Student: The target is an OmpH family outer membrane protein from Flavobacteriaceae, or possibly one domain of it: MKNIILVMALVFSTTLFGQDPILQKDAPQLQKKAFDITEKYNAQLALDGKQVILFEKKVEEFLIRREKIEKELKGRDKLNALFNLQTQETLEMNNILTRPQLDLYKQIKQEIQPLATVDN

The starting design is a 65-residue minibinder: MSEAERIIEEMRALVEEVREGEGEIYPPRVVEYAELQLALAEGDPDKAEQYYQHLQEVVELARQP

Co-folded model of the target and the binder:
């Protein structure tokens, strides 16, 4: 009886973790970072309520991708991947931002999310 | 000379090295990035140390295989 109940709890837990690794794996640390980054952009972009939600989720998604690049790649390969990631994130923001907002996003991105990481 | 001016002079020397190594060590995107960091530092010297750190990290990554 106890062993069957324990196995059922383990199966239930593993199915929860297998649904969306973005939501499960790095949620507290990267969600806070995405929130902080989004607040910096919003100070200048004047995002509406729907845009804020979508923008923050997109930032978090790309923080997860960046973390993977930093763990798996080194040197010049890492650098090229980071350049490509920034380009891809900017293209995907086109689906969230208006054209004037996107133009300003591109101008301020180097200050808010520099390619090189500087620890605060 | 001020600390910011000293940092900017060091940045100019590093950017010149990057330009000279374009196509062998440094891809054109790295040269463009290096020139941007120098321009940012010259326009905002109070942040020159920050821009220099950004430049140094990218150059270090470019030097690694």
């Amino acid at each position: 009886m106890k062993n069957i109940i324990l196995v059922m709890a383990l199966v239930f837990s593993t199915t929860l973790f297998g649904q969306d690794p973005i939501l499960q794996k790095d949620a507290p640390q990267l969600q806070k970072k995405a929130f902080d980054i989004t607040e910096k952009y919003n100070a200048q972009l004047a995002l509406d309520g729907k845009q804020v939600i979508l923008f923050e989720k997109k930032v978090e998604e790309f923080l997860i991708r960046r973390e993977k690049i930093e763990k798996e790649l080194k040197g010049r390969d890492k650098l090229n991947a980071l350049f490509n990631l920034q380009t891809q994130e900017t293209l995907e923001m086109n689906n969230i931002l208006t054209r004037p907002q996107l133009d300003l996003y591109k101008q301020i991105k180097q200050e808010i999310q520099p390619l090189a990481t500087v620890d605060n | 000379m001020s600390e910011a001016e000293r940092i900017i002079e060091e940045m100019r020397a590093l950017v010149e090295e990057v330009r000279e190594g374009e196509g062998e060590i440094y891809p054109p995107r790295v040269v463009e990035y290096a020139e941007l960091q120098l321009a940012l530092a010259e326009g905002d010297p109070d942040k020159a140390e920050q821009y220099y750190q950004h430049l140094q990290e990218v150059v270090e990554l470019a030097r690694q295989p």

How does it sit on the target?

Tutor: All the structures and binding changes here are computed, not measured. On the binder's second helix, Arg29 and Tyr33 lie against target Phe83. Binder Lys47 and Tyr51 reach target Glu111. The third helix runs from target Pro114 and Ala116 across to Leu79, and the binder's tail meets target Gly75 and Arg76. This design is our first baseline, and a mutant replaces the baseline only by improving on it.

Student: Does Y51R improve binding to the target?

Tutor: No, predicted binding gets worse. Binder Tyr51 hydrogen-bonds to target Glu111. Arginine could in principle pair with that acid, but the mutant has no reliable placement. Perhaps a ring fits here better than a flexible, charged chain.

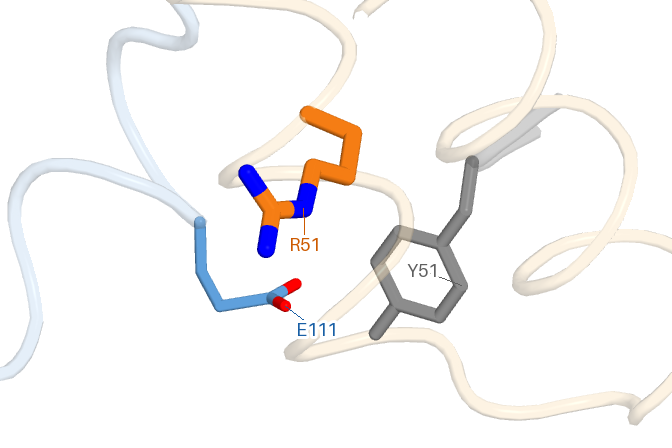
Y51R on the earlier pose near target Glu111, with the old side chain gray, the new one orange and the target blue. Only one of the repeated predictions is pictured each time, with dashes for its possible hydrogen bonds; some don't hold up in repeat predictions, and the text doesn't count them.

Student: Does the Q64W mutant hold on as well as the baseline?

Tutor: No, it is predicted to hold less well. Binder Gln64 rests against target Gly75 and shares a backbone hydrogen bond with target Arg76. With tryptophan the docking becomes uncertain, possibly because its bulk disturbs that close approach.

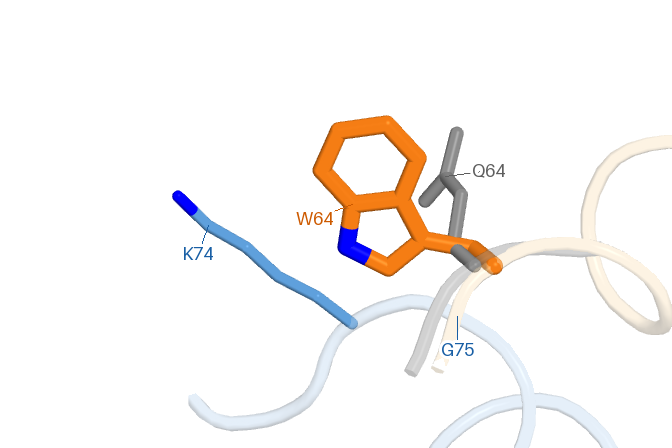
Q64W beside target Lys74 and Gly75.

Student: What happens to binding in the D44M mutant?

Tutor: It is predicted to go up, so Met44 joins the baseline. This binder loop position trades a negative charge for a nonpolar chain. Neither residue touches the target consistently, so the contacts don't explain the gain.

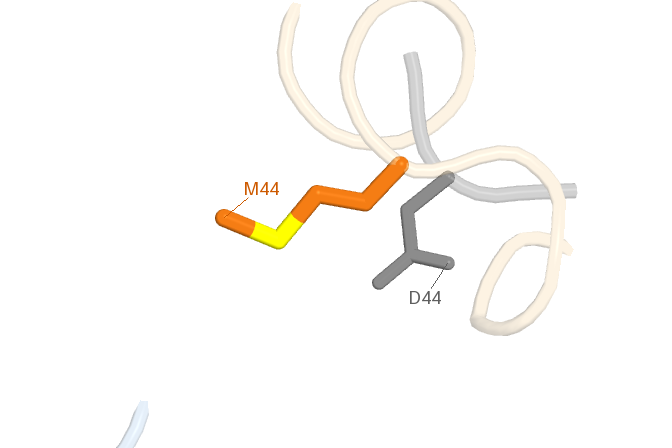
D44M, with no target residue close enough to draw.

Student: Is Y33H harmful or helpful?

Tutor: Harmful, by the prediction. Like tyrosine, binder His33 lies against target Phe83 and Leu115. Elsewhere, though, binder Tyr51 and Glu57 lose hydrogen bonds to target Glu111 and the Thr117 backbone, and binder His54 leaves target Ala116. The smaller ring may change how the third helix sits.

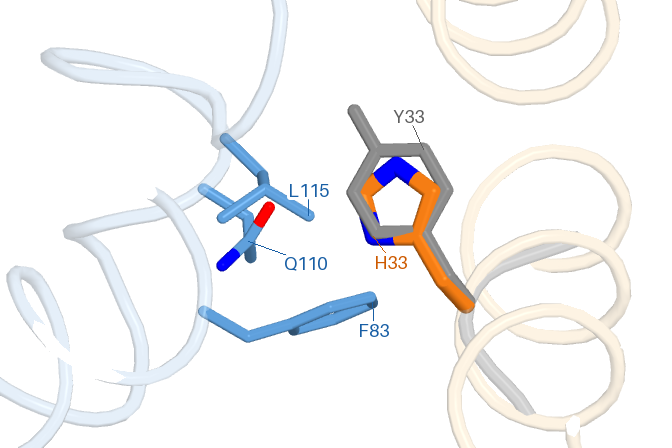
Y33H with target Phe83, Gln110 and Leu115, the old binder laid onto the new pose.

Student: What would you expect from L61A?

Tutor: Expect much weaker binding. Binder Leu61, late in the third helix, nestles among target Gly75, Lys78 and Leu79 while its backbone bonds to target Arg76. The mutant has no dependable docking, which suggests that a methyl group leaves too much of this space empty.

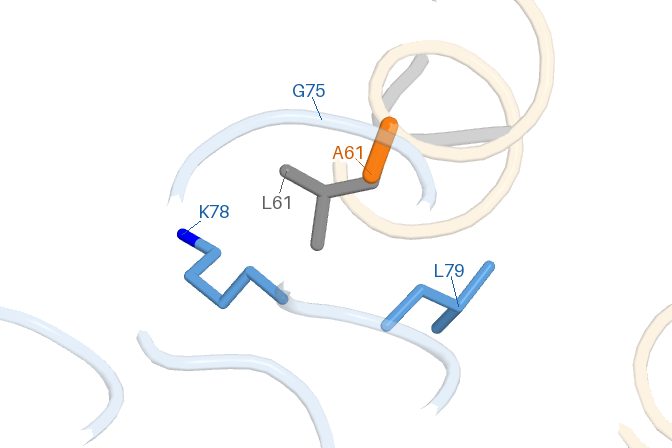
L61A among target Gly75, Lys78 and Leu79.

Student: Does V58W improve binding?

Tutor: No, it makes predicted binding far worse. Binder Val58 makes a compact, nonpolar contact with target Leu79. Tryptophan is also hydrophobic, but probably too large for the gap, and the complex can no longer be placed with confidence.

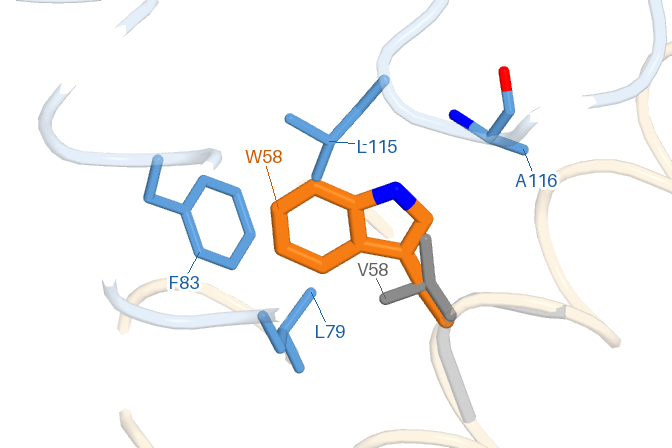
V58W on the earlier pose, with target Leu79, Phe83, Leu115 and Ala116.

Student: Does L36A keep the baseline's grip?

Tutor: No, its modelled grip is weaker. Binder Leu36, on the second helix, leans against target Gln110, and alanine seems too short to keep that contact. Binder Glu57 also loses its hydrogen bond to the backbone of target Thr117.

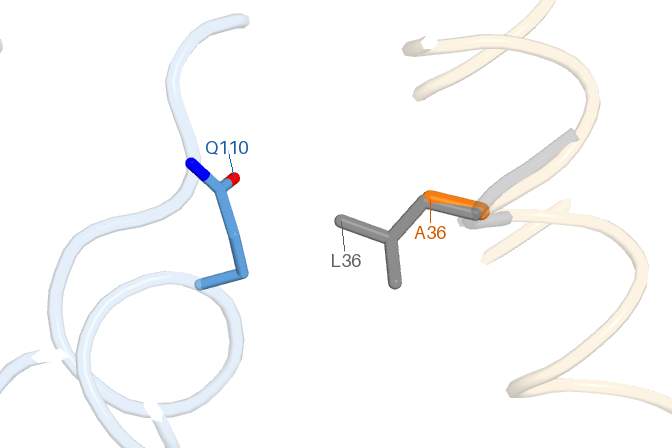
L36A beside target Gln110.

Student: What happens to binding with R29A?

Tutor: It is predicted to drop sharply. In the baseline, binder Arg29 lies along target Phe83 and hydrogen-bonds to that residue's backbone and to target Asn84 and Thr87. Alanine has neither the reach nor the side-chain donors, which probably explains why no clear binding arrangement emerges.

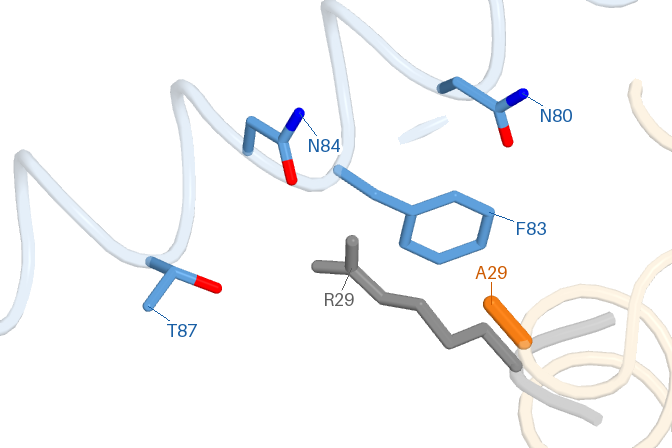
R29A with target Asn80, Phe83, Asn84 and Thr87.

Student: Is L61F harmful or helpful?

Tutor: Very harmful, in the predictions. Binder Leu61's fit against target Gly75, Lys78 and Leu79 gives way to an uncertain placement. Since alanine also fares badly, the site appears to want leucine's size and branched shape as well as its greasiness.

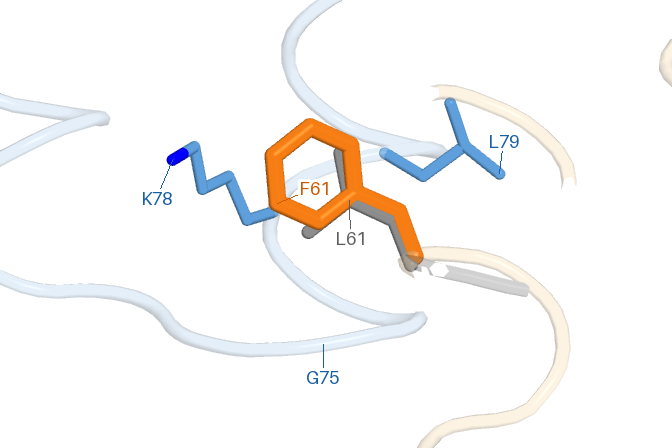
L61F on the earlier pose, with target Gly75, Lys78 and Leu79.

Student: What would you expect from V59L?

Tutor: Expect roughly unchanged binding, so the baseline keeps Val59. Although it neighbours Val58 on the binder's third helix, neither valine nor leucine here makes lasting contact with the target, so the extra carbon probably matters little.

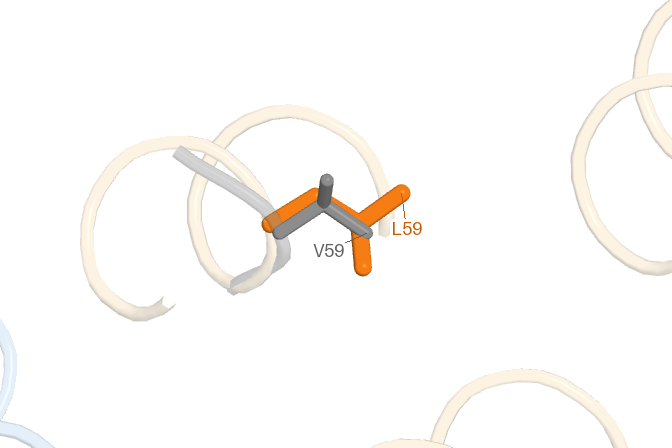
V59L, with no target residue near enough to show.

Student: Does H54L improve binding?

Tutor: No, computed binding is worse. Binder His54, on the third helix, touches target Pro114 and Ala116. Leucine keeps only the proline contact, and binder Glu57 loses its bond to the target's Thr117 backbone. A purely nonpolar chain may suit this spot less well.

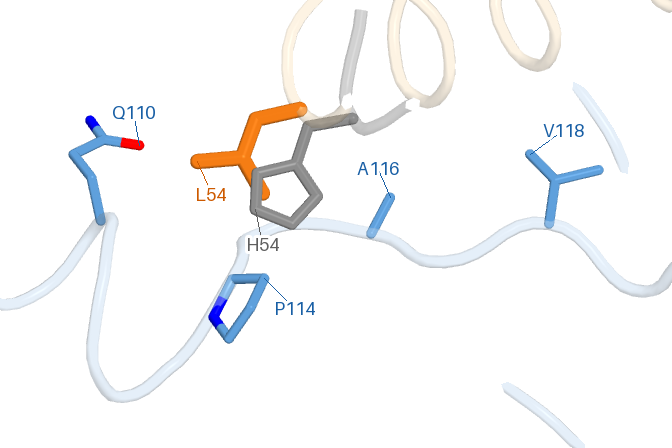
H54L with target Gln110, Pro114, Ala116 and Val118.

Student: Does the K47M mutant hold on as well as the baseline?

Tutor: No, it is expected to hold less well. Lys47, in a binder loop, forms a salt bridge with target Glu111. Methionine is similarly long but neutral, and its complex is poorly defined, so the positive charge is probably what counts.

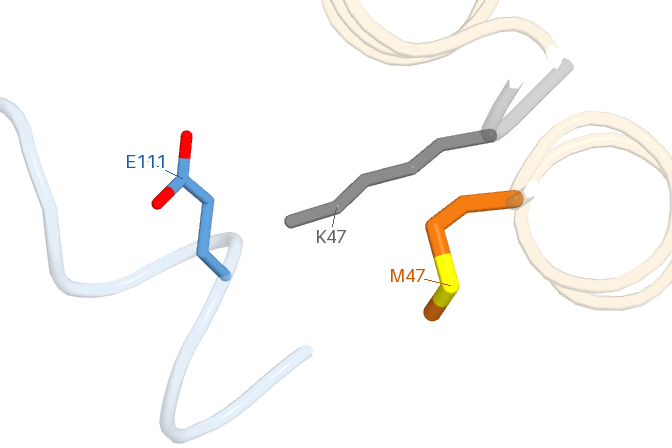
K47M beside target Glu111.

Student: What happens to binding in the Y33L mutant?

Tutor: The prediction is that it goes down. Binder Leu33 keeps the contact with target Leu115 but loses Phe83. Binder His54 gains a hydrogen bond to the target's Leu115 backbone, while binder Glu57 loses its own to the Thr117 backbone. Together with Y33H, this suggests a large aromatic side chain spans the patch best.

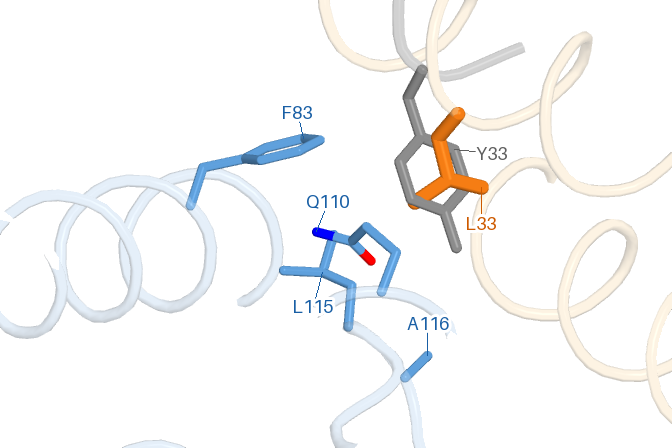
Y33L with target Phe83, Gln110, Leu115 and Ala116.

Student: Is R29D harmful or helpful?

Tutor: Harmful, as modelled. Aspartate is short and negative, and cannot donate the hydrogen bonds that binder Arg29 offers around target Phe83, Asn84 and Thr87. The mutant's position is unresolved, so contacts can't say why it suffers less than R29A.

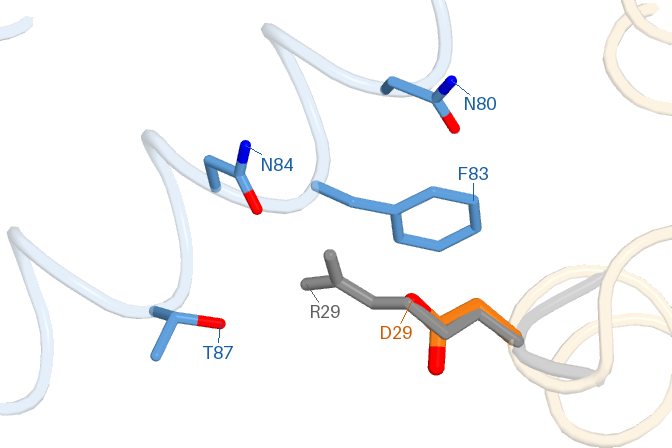
R29D on the earlier pose, with target Asn80, Phe83, Asn84 and Thr87.

Student: What would you expect from H54N?

Tutor: Expect much stronger binding, and Asn54 joins Met44 in the baseline. It gives up target Ala116, keeps Pro114 and adds a hydrogen bond to the target's Gln110 backbone. Binder Gln37 now hydrogen-bonds to that same glutamine, binder Leu40 presses against it, and binder Lys47 settles against target Glu111. The small amide seems to draw this region together, outweighing the loss of binder Glu57's bond to the target's Thr117 backbone.

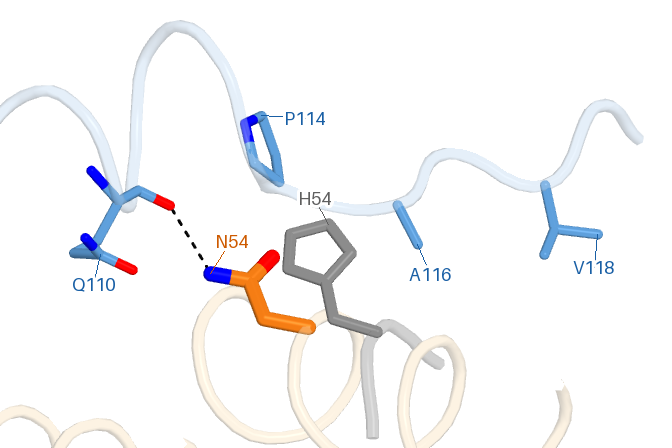
H54N with target Gln110, Pro114, Ala116 and Val118.

Student: Does Y51F improve binding?

Tutor: Yes, predicted binding improves, and Phe51 is carried forward. In the Asn54 baseline, binder Tyr51 both rests against target Glu111 and hydrogen-bonds to it. Phenylalanine lacks the hydroxyl and keeps only the packing. Given the Y51R result, the ring appears to be the useful part.

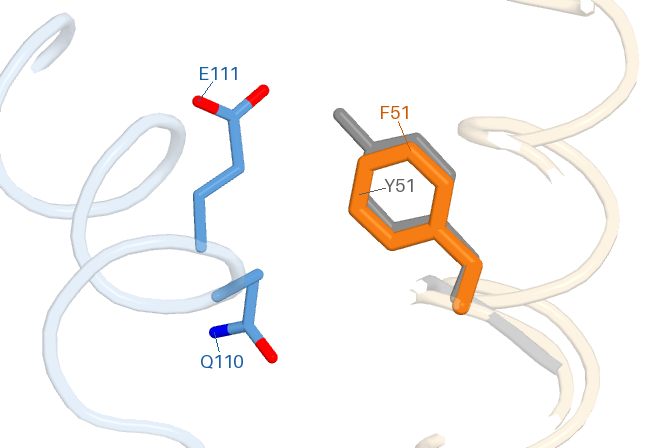
Y51F beside target Gln110 and Glu111.

Student: Does N54S hold on as well as this baseline?

Tutor: No, its predicted hold is far weaker. Binder Ser54 loses the hydrogen bond to the target's Gln110 backbone and only grazes target Pro114, Leu115 and Ala116. Serine is polar too, but probably too short, so Asn54 stays.

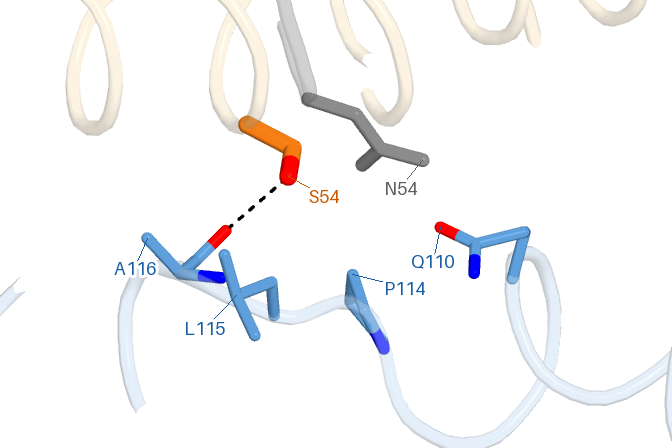
N54S with target Gln110, Pro114, Leu115 and Ala116.

Student: Which design comes out best overall?

Tutor: The one carrying D44M, H54N and Y51F: MSEAERIIEEMRALVEEVREGEGEIYPPRVVEYAELQLALAEGMPDKAEQFYQNLQEVVELARQP

It is predicted to bind far better than the starting design, and its interface is modelled with confidence.

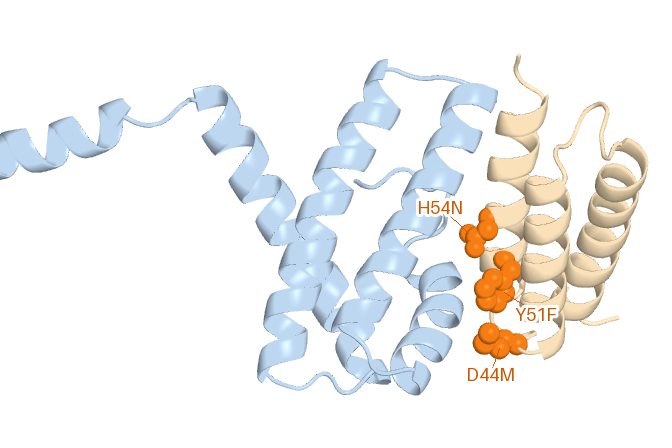
The final complex, with the target pale blue, the binder pale orange and the side chains from D44M, Y51F and H54N as orange spheres.

Student: So what does this target want from a binder?

Tutor: The predictions favor a close fit in three regions. Around target Phe83, they favor a long hydrogen-bond donor, binder Arg29, that also reaches target Asn84 and Thr87, and a large aromatic, binder Tyr33, that bridges to target Leu115.

Around target Leu79, they favor moderately sized, branched hydrophobic residues, binder Val58 and Leu61, with the binder's backbone close enough to hydrogen-bond to target Arg76.

Around target Gln110 and Glu111, they favor an amide that reaches the backbone at binder position 54, a positive charge at 47, a plain aromatic ring at 51 and leucine's reach at 36. Methionine is preferred to aspartate at binder position 44, though no contact shows why.

They argue against bulky rings at binder positions 58, 61 and 64, against trimming 29, 36 or 61 to alanine, and against neutralizing 47. Above all, matching a residue's chemical class is not enough: leucine and phenylalanine at 61, like asparagine and serine at 54, give very different predicted binding.